Substitutions in a minibinder against a putative Ekhidna antitoxin

A lone tryptophan sits in the binding site of this target, a putative toxin-antitoxin system antitoxin component (TIGR02293 family) from Ekhidna. The site also includes an isoleucine-rich helix and a loop bearing proline and methionine.

Target sequence: MKFYKIKEAKSDEVKEAVAAYGFTKDDMAGILGVSEKTYYNMMQKPTLGQEKSDRFHFIQQIFESGEEALGSKNSLSNWLKTPQPMLDGYVPLDMMRTITGSNRVLQILGRIKHGITA

Starting 90-residue minibinder: MFTPSQRKEIRGIARLFIYDLRVARERGQSLKEVARMLAKKYPESYVREAVREIYKEAKKADPEEKELYLEILRVFKELGLSDVEVEEDD

Computed backbone of the complex, before any changes:
Amino acid sequence: MKFYKIKEAKSDEVKEAVAAYGFTKDDMAGILGVSEKTYYNMMQKPTLGQEKSDRFHFIQQIFESGEEALGSKNSLSNWLKTPQPMLDGYVPLDMMRTITGSNRVLQILGRIKHGITA
Amino acid sequence: MFTPSQRKEIRGIARLFIYDLRVARERGQSLKEVARMLAKKYPESYVREAVREIYKEAKKADPEEKELYLEILRVFKELGLSDVEVEEDD
């Protein structure tokens, strides 16, 4: 049987994202779907493994799309961390704790990105 | 005067304003109240410049988008947050 394989993410890439967007370790642990203790153990290994690498790549796609849409890492970070009336008052970073919420955040950022150039 | 990095941020804010106000219009919400809430989230100088970016886009927009952009511009003028007259070339 042939398993689908992805390029594994390095734990250093996760740490770099935390620093670049000003997230806490709790924020990153939450959107990766793990406890803070599990996150700490994950950061002691060189790579995340297939499942969490797949998740992190999706998170990176959201961050890249959001940075394009909002013009900077700082603007994206602030948008992700504050309640959004157009999302019924939800905080996008909290929504990203689920797959469904993550997809909605990506869709909204895509719509924002096209708002001037469309 | 804004740096290239700040201008990129300001364009992002303009995109957010357009998106949120388009959705508010579709939902029948007060554009003035939504715009007021949006403006509170950013430095006033950035808001004014984002409105100027929307003005630039309105001049080159297709008719349907132009209607929305002009309505947004009117709303921000009513709020006292538009500096369009300073750089008008029309």
């Amino acid at each position: 049987m042939k398993f689908y394989k992805i390029k594994e993410a390095k734990s250093d890439e996760v740490k770099e994202a935390v620093a670049a967007y000003g997230f806490t370790k709790d924020d990153m642990a939450g959107i990766l779907g793990v406890s803070e203790k599990t996150y700490y153990n994950m950061m002691q290994k060189p790579t995340l493994g297939q499942e969490k690498s797949d998740r992190f790549h999706f998170i990176q796609q959201i961050f890249e799309s959001g940075e394009e849409a909002l013009g900077s890492k700082n603007s994206l970070s602030n948008w992700l961390k504050t309640p959004q009336p157009m999302l019924d008052g939800y905080v996008p970073l909290d929504m990203m704790r689920t797959i469904t919420g993550s997809n909605r955040v990506l869709q909204i950022l895509g719509r924002i990105k096209h708002g001037i150039t469309a | 005067m804004f740096t290239p990095s700040q201008r990129k941020e300001i364009r992002g804010i303009a995109r957010l304003f357009i998106y949120d106000l388009r959705v508010a219009r579709e939902r029948g919400q007060s554009l003035k109240e939504v715009a007021r809430m949006l403006a509170k989230k950013y430095p006033e100088s950035y808001v004014r410049e984002a409105v100027r970016e929307i003005y630039k886009e309105a001049k080159k927009a297709d008719p349907e988008e132009k209607e929305l952009y002009l309505e947004i511009l009117r709303v921000f003028k009513e709020l006292g947050l538009s500096d369009v007259e300073v750089e008008e070339d029309d």

Every structure and every effect on binding described here came from computation, with nothing measured at the bench.

Binder helix 1 supplied most of the starting interface, with its L16 against that tryptophan, target W79. Each mutant was made from the parent sequence, meaning the best design up to that point, and all substitutions were in the binder.

Mutant 1. E65N replaced a helix 4 glutamate that had no stable contact with the target. The modelled complex was likely tighter than with the parent sequence, and E65N was kept. N65 only grazed target A118, and binder E9 lost its hydrogen bond to target S72, so the contacts offered no clear explanation.

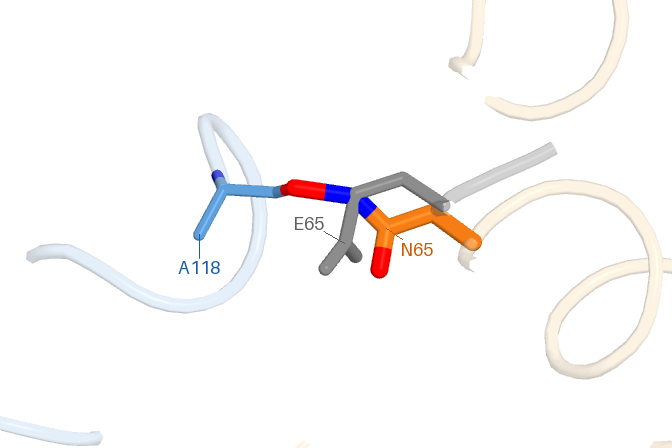
E65N beside target A118, with the old side chain in gray, the new one in orange and the target in blue. Only one of the repeated predictions is pictured each time, with dashes for its possible hydrogen bonds; the text goes by what most predictions agree on, which may be fewer bonds.

Mutant 2. Y19H changed a helix 1 tyrosine lying against target I108, R111 and I112. Placed in the parent sequence, it shifted predicted binding favorably and was carried forward. H19 still touched R111 and I112 but left I108. Binder R22 gained a hydrogen bond to the target G115 backbone as binder Y69 lost one, the binder K41 backbone bonded to target N78, and binder D62 met target A118. The smaller ring may have let the surrounding interface settle more comfortably.

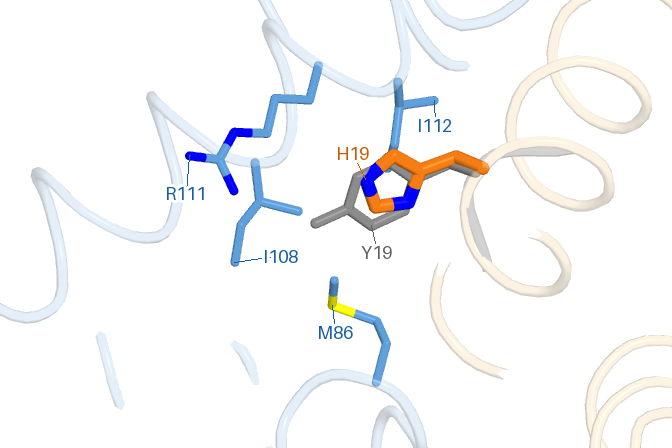
Y19H with target M86, I108, R111 and I112.

Mutant 3. V23Q altered a helix 1 valine resting on target M86. The variant showed essentially unchanged predicted binding and was not kept. Glutamine also rested on M86, so its methylene groups may have stood in for valine.

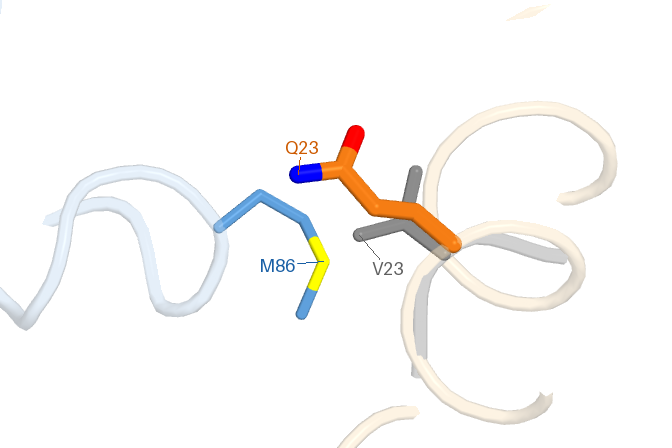
V23Q next to target M86.

Mutant 4. R15F+D62M replaced a helix 1 arginine and a loop aspartate. R15 had hydrogen-bonded to the backbone of target E68 and A69 while lying along I112, K113 and I116, and D62 had touched target A118. Predicted affinity declined steeply from that of the parent sequence. No reliable binding pose emerged, and this pair alone could not show which substitution was responsible.

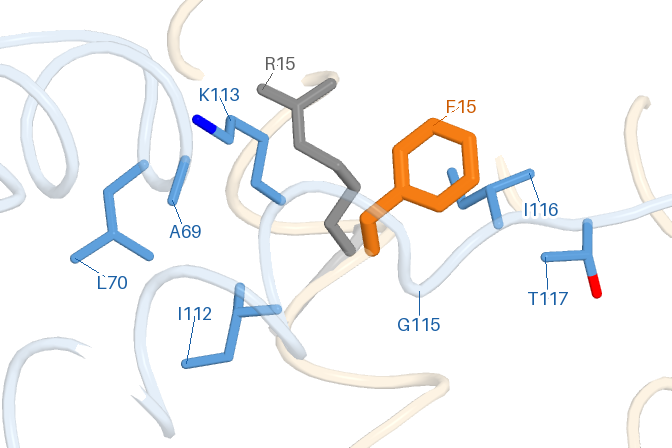
R15F overlaid on the parent pose, near target A69, I112, K113 and I116.

Mutant 5. E9Y+L16Y put two tyrosines into helix 1. E9 had touched target S72 and hydrogen-bonded to S75, while L16 had nestled against target W79 and I112. The complex was predicted to be far looser than the parent's. The binder could not be placed with confidence, leaving a lost polar contact and crowding at the tryptophan as possible causes.

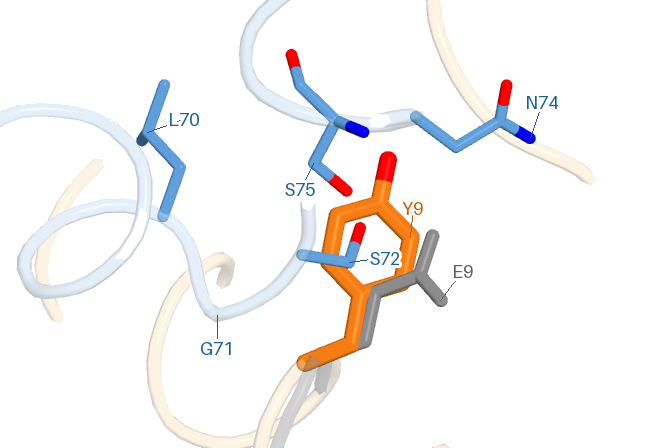
E9Y overlaid on the parent pose, near target G71, S72 and S75.

Mutant 6. E9H changed only the glutamate facing target S72 and S75. In the parent sequence it shifted computed binding sharply for the worse. The pose was uncertain, but histidine may be a poor substitute for a flexible carboxylate that accepts hydrogen bonds from serines.

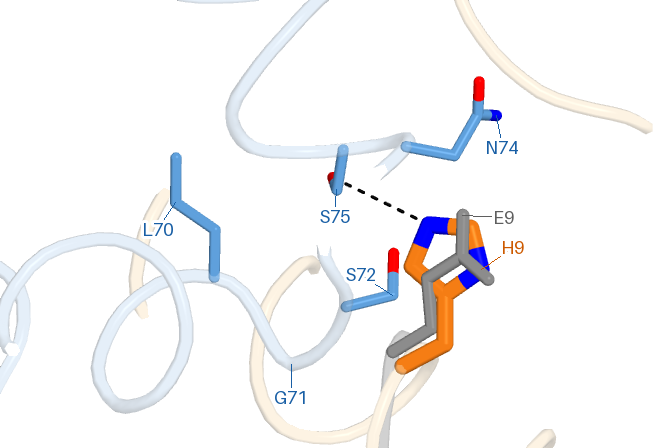
E9H with target G71, S72, N74 and S75.

Mutant 7. R15F alone replaced the arginine bridging the target E68 and A69 backbone and the isoleucine-rich helix. The variant showed much poorer predicted binding, with no trustworthy pose. R15F was therefore enough to account for mutant 4, probably because phenylalanine cannot donate hydrogen bonds to backbone carbonyls.

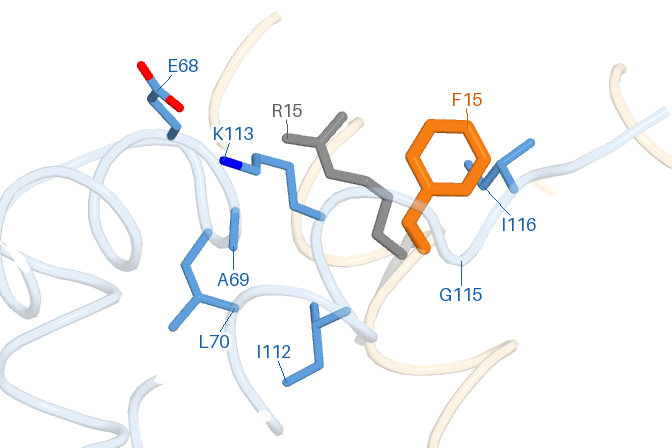
R15F overlaid on the parent pose, near target E68, A69, I112 and I116.

Mutant 8. R15H put a polar ring at the same bridging position. Predicted affinity fell far below the parent's. H15 touched target I112 and I116 and bonded to the K113 backbone, but no longer to E68 or A69. Binder M37 and D62 also came away from target P85 and A118, respectively. Histidine apparently lacked arginine's reach and multiple donors.

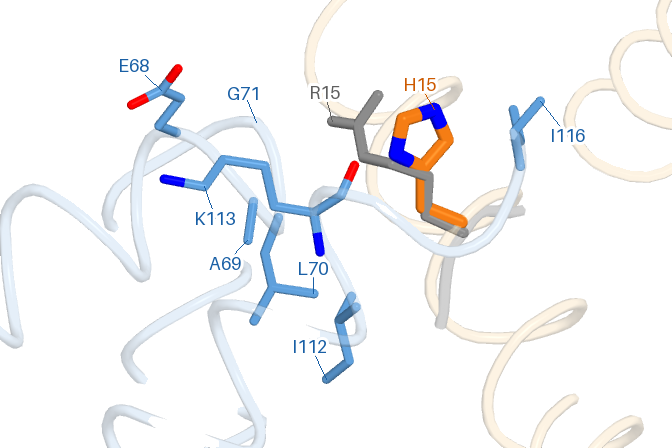
R15H among target E68, A69, I112, K113 and I116.

Mutant 9. R27L replaced a helix 1 arginine that hydrogen-bonded to the target M86 backbone and sat near another positive charge, target R104. The modelled complex was likely much looser. L27 made no lasting contact. Binder K41 lost its bonds to target P83 and Q84, and binder M37 left target P85, although binder K41 and Y42 picked up target T82 and S75, respectively. The arginine's hold on this loop seemed to outweigh any charge repulsion.

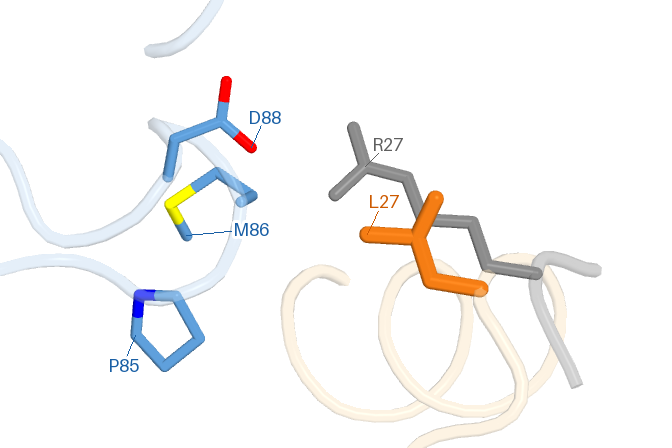
R27L with target P85, M86 and D88.

Mutant 10. G12Y+D62Y replaced a helix 1 glycine that skimmed target A69, L70 and G71, along with the aspartate on target A118. Together they shifted predicted binding very unfavorably, and no dependable pose was found. Tyrosine may not have fitted where glycine passed so close to the target, but neither substitution was tested alone.

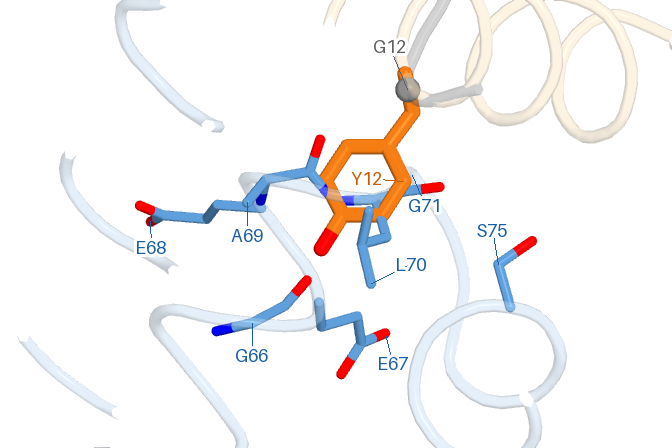
G12Y overlaid on the parent pose, near target A69, L70 and G71.

Mutant 11. R15E+D20Y changed the bridging arginine and a helix 1 aspartate that touched target M86. The variant showed far poorer computed binding and no convincing pose. Glutamate cannot donate hydrogen bonds to carbonyls, which fitted the other results at position 15. The effect of D20Y remained unknown.

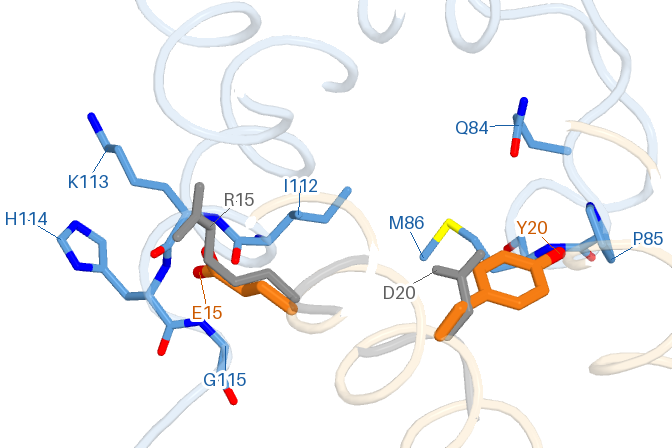
R15E+D20Y overlaid on the parent pose, near target P85, M86, I112 and K113.

Mutant 12. K8D+E9L altered helix 1 neighbors, K8 against target G71 and E9 against target S72 and S75. Expected affinity dropped steeply, and the binder's placement was unresolved. Leucine's inability to bond to the serines was a plausible cause, though the charge reversal at position 8 may have contributed.

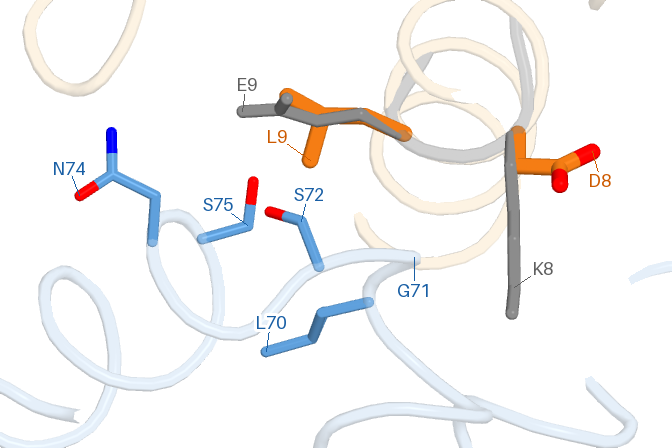
K8D+E9L overlaid on the parent pose, near target G71, S72 and S75.

Mutant 13. K41Q+Y69F changed helices 2 and 4. K41 had hydrogen-bonded to target Q84, to the P83 backbone and, through its own backbone, to N78. Y69 had bonded to the target T117 backbone. The complex was predicted to be tighter, and both substitutions joined the parent sequence. Q41 kept the N78 and Q84 bonds and traded P83 for packing against T82, while F69 settled on target I116. Binder V34 reached target P85, though binder E9 lost its bond to target S75 and binder D62 left target A118. Better nonpolar packing may have outweighed the lost bonds, but the credit could not be divided.

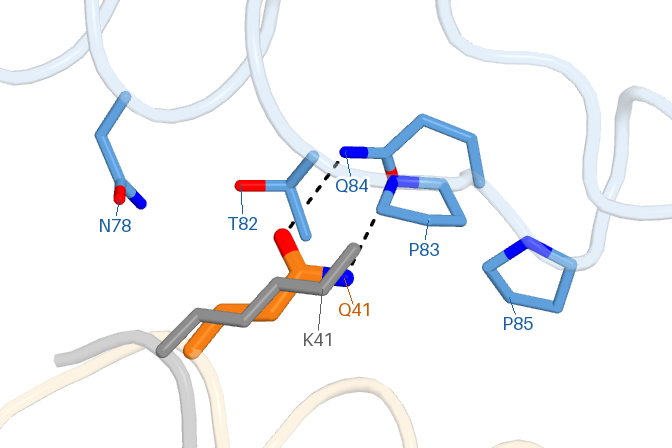
K41Q with target N78, T82, P83, Q84 and P85.

Mutant 14. V23Q again replaced the valine on target M86. In the updated parent sequence it left predicted binding about where it was, and valine stayed. Q23 preserved the M86 contact, suggesting that either side chain could serve.

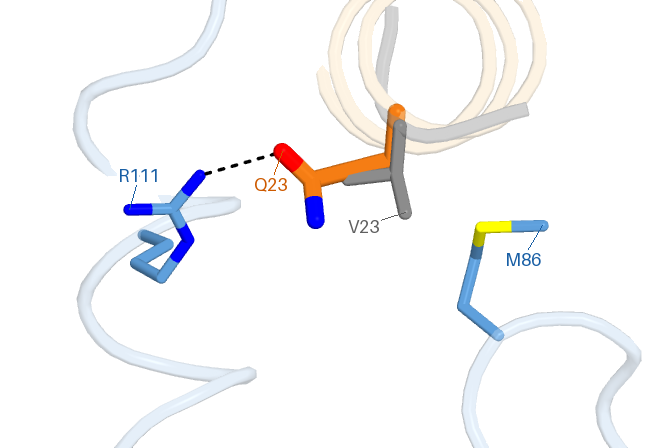
V23Q with target M86 and R111.

Mutant 15. K8R+E9L changed the lysine on target G71 and the glutamate, now bonded to target S72. The variant showed much poorer predicted binding, without a reliable pose. Position 8 stayed positive this time, so suspicion fell mainly on E9L, although it was not isolated.

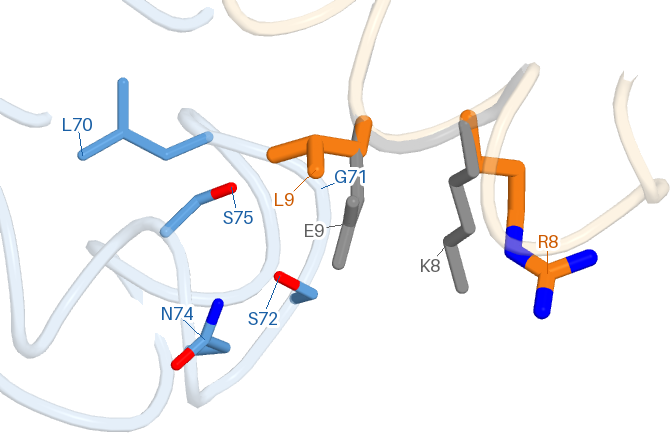
K8R+E9L overlaid on the parent pose, near target G71, S72 and S75.

Mutant 16. D89N neutralized a loop aspartate near the binder's C terminus that had no persistent target contact. Predicted affinity showed no real departure from the parent's, and the substitution was not adopted. N89 made no lasting contact either, which probably explained the result.

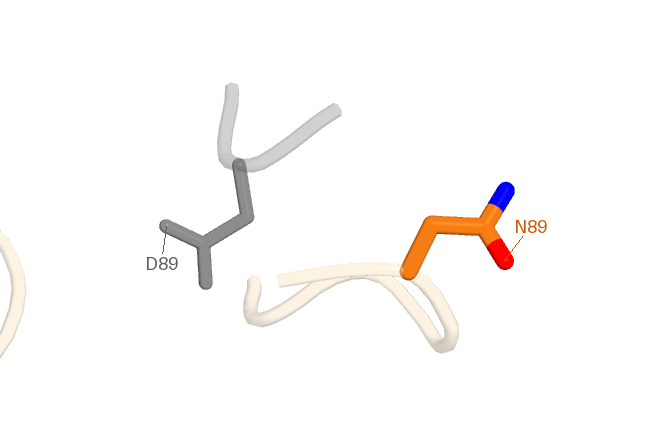
D89N with the parent binder overlaid on the new pose and no target residue close enough to draw.

The best design was mutant 13, carrying Y19H+K41Q+E65N+Y69F. It was predicted to bind far better than the start, with a confidently modelled interface.

Final sequence: MFTPSQRKEIRGIARLFIHDLRVARERGQSLKEVARMLAKQYPESYVREAVREIYKEAKKADPENKELFLEILRVFKELGLSDVEVEEDD

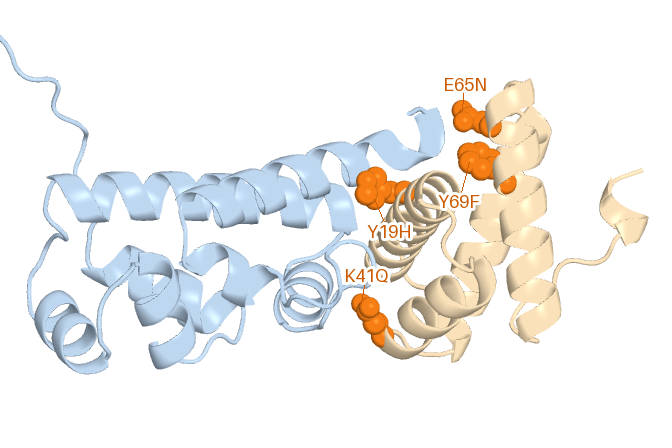
The final complex, with the target in pale blue, the binder in pale orange and side chains that differ from the start as orange spheres.

Overall, the predictions favored a helix 1 held by two polar anchors: arginine at 15, reaching the target E68 and A69 backbone, and glutamate at 9, facing the target serines. The favored design covered target W79, I112 and I116 with nonpolar binder L16, I18 and F69, and target P85 with binder V34, M37 and L38. Histidine was preferred to tyrosine at 19 and asparagine to glutamate at 65, while Q41 and F69 were favored as a pair. Positions 23 and 89 tolerated the substitutions tried. The predictions argued against replacing binder R15 or E9, against leucine at 27 and, less certainly because they came in pairs, against tyrosine at 12 or 16.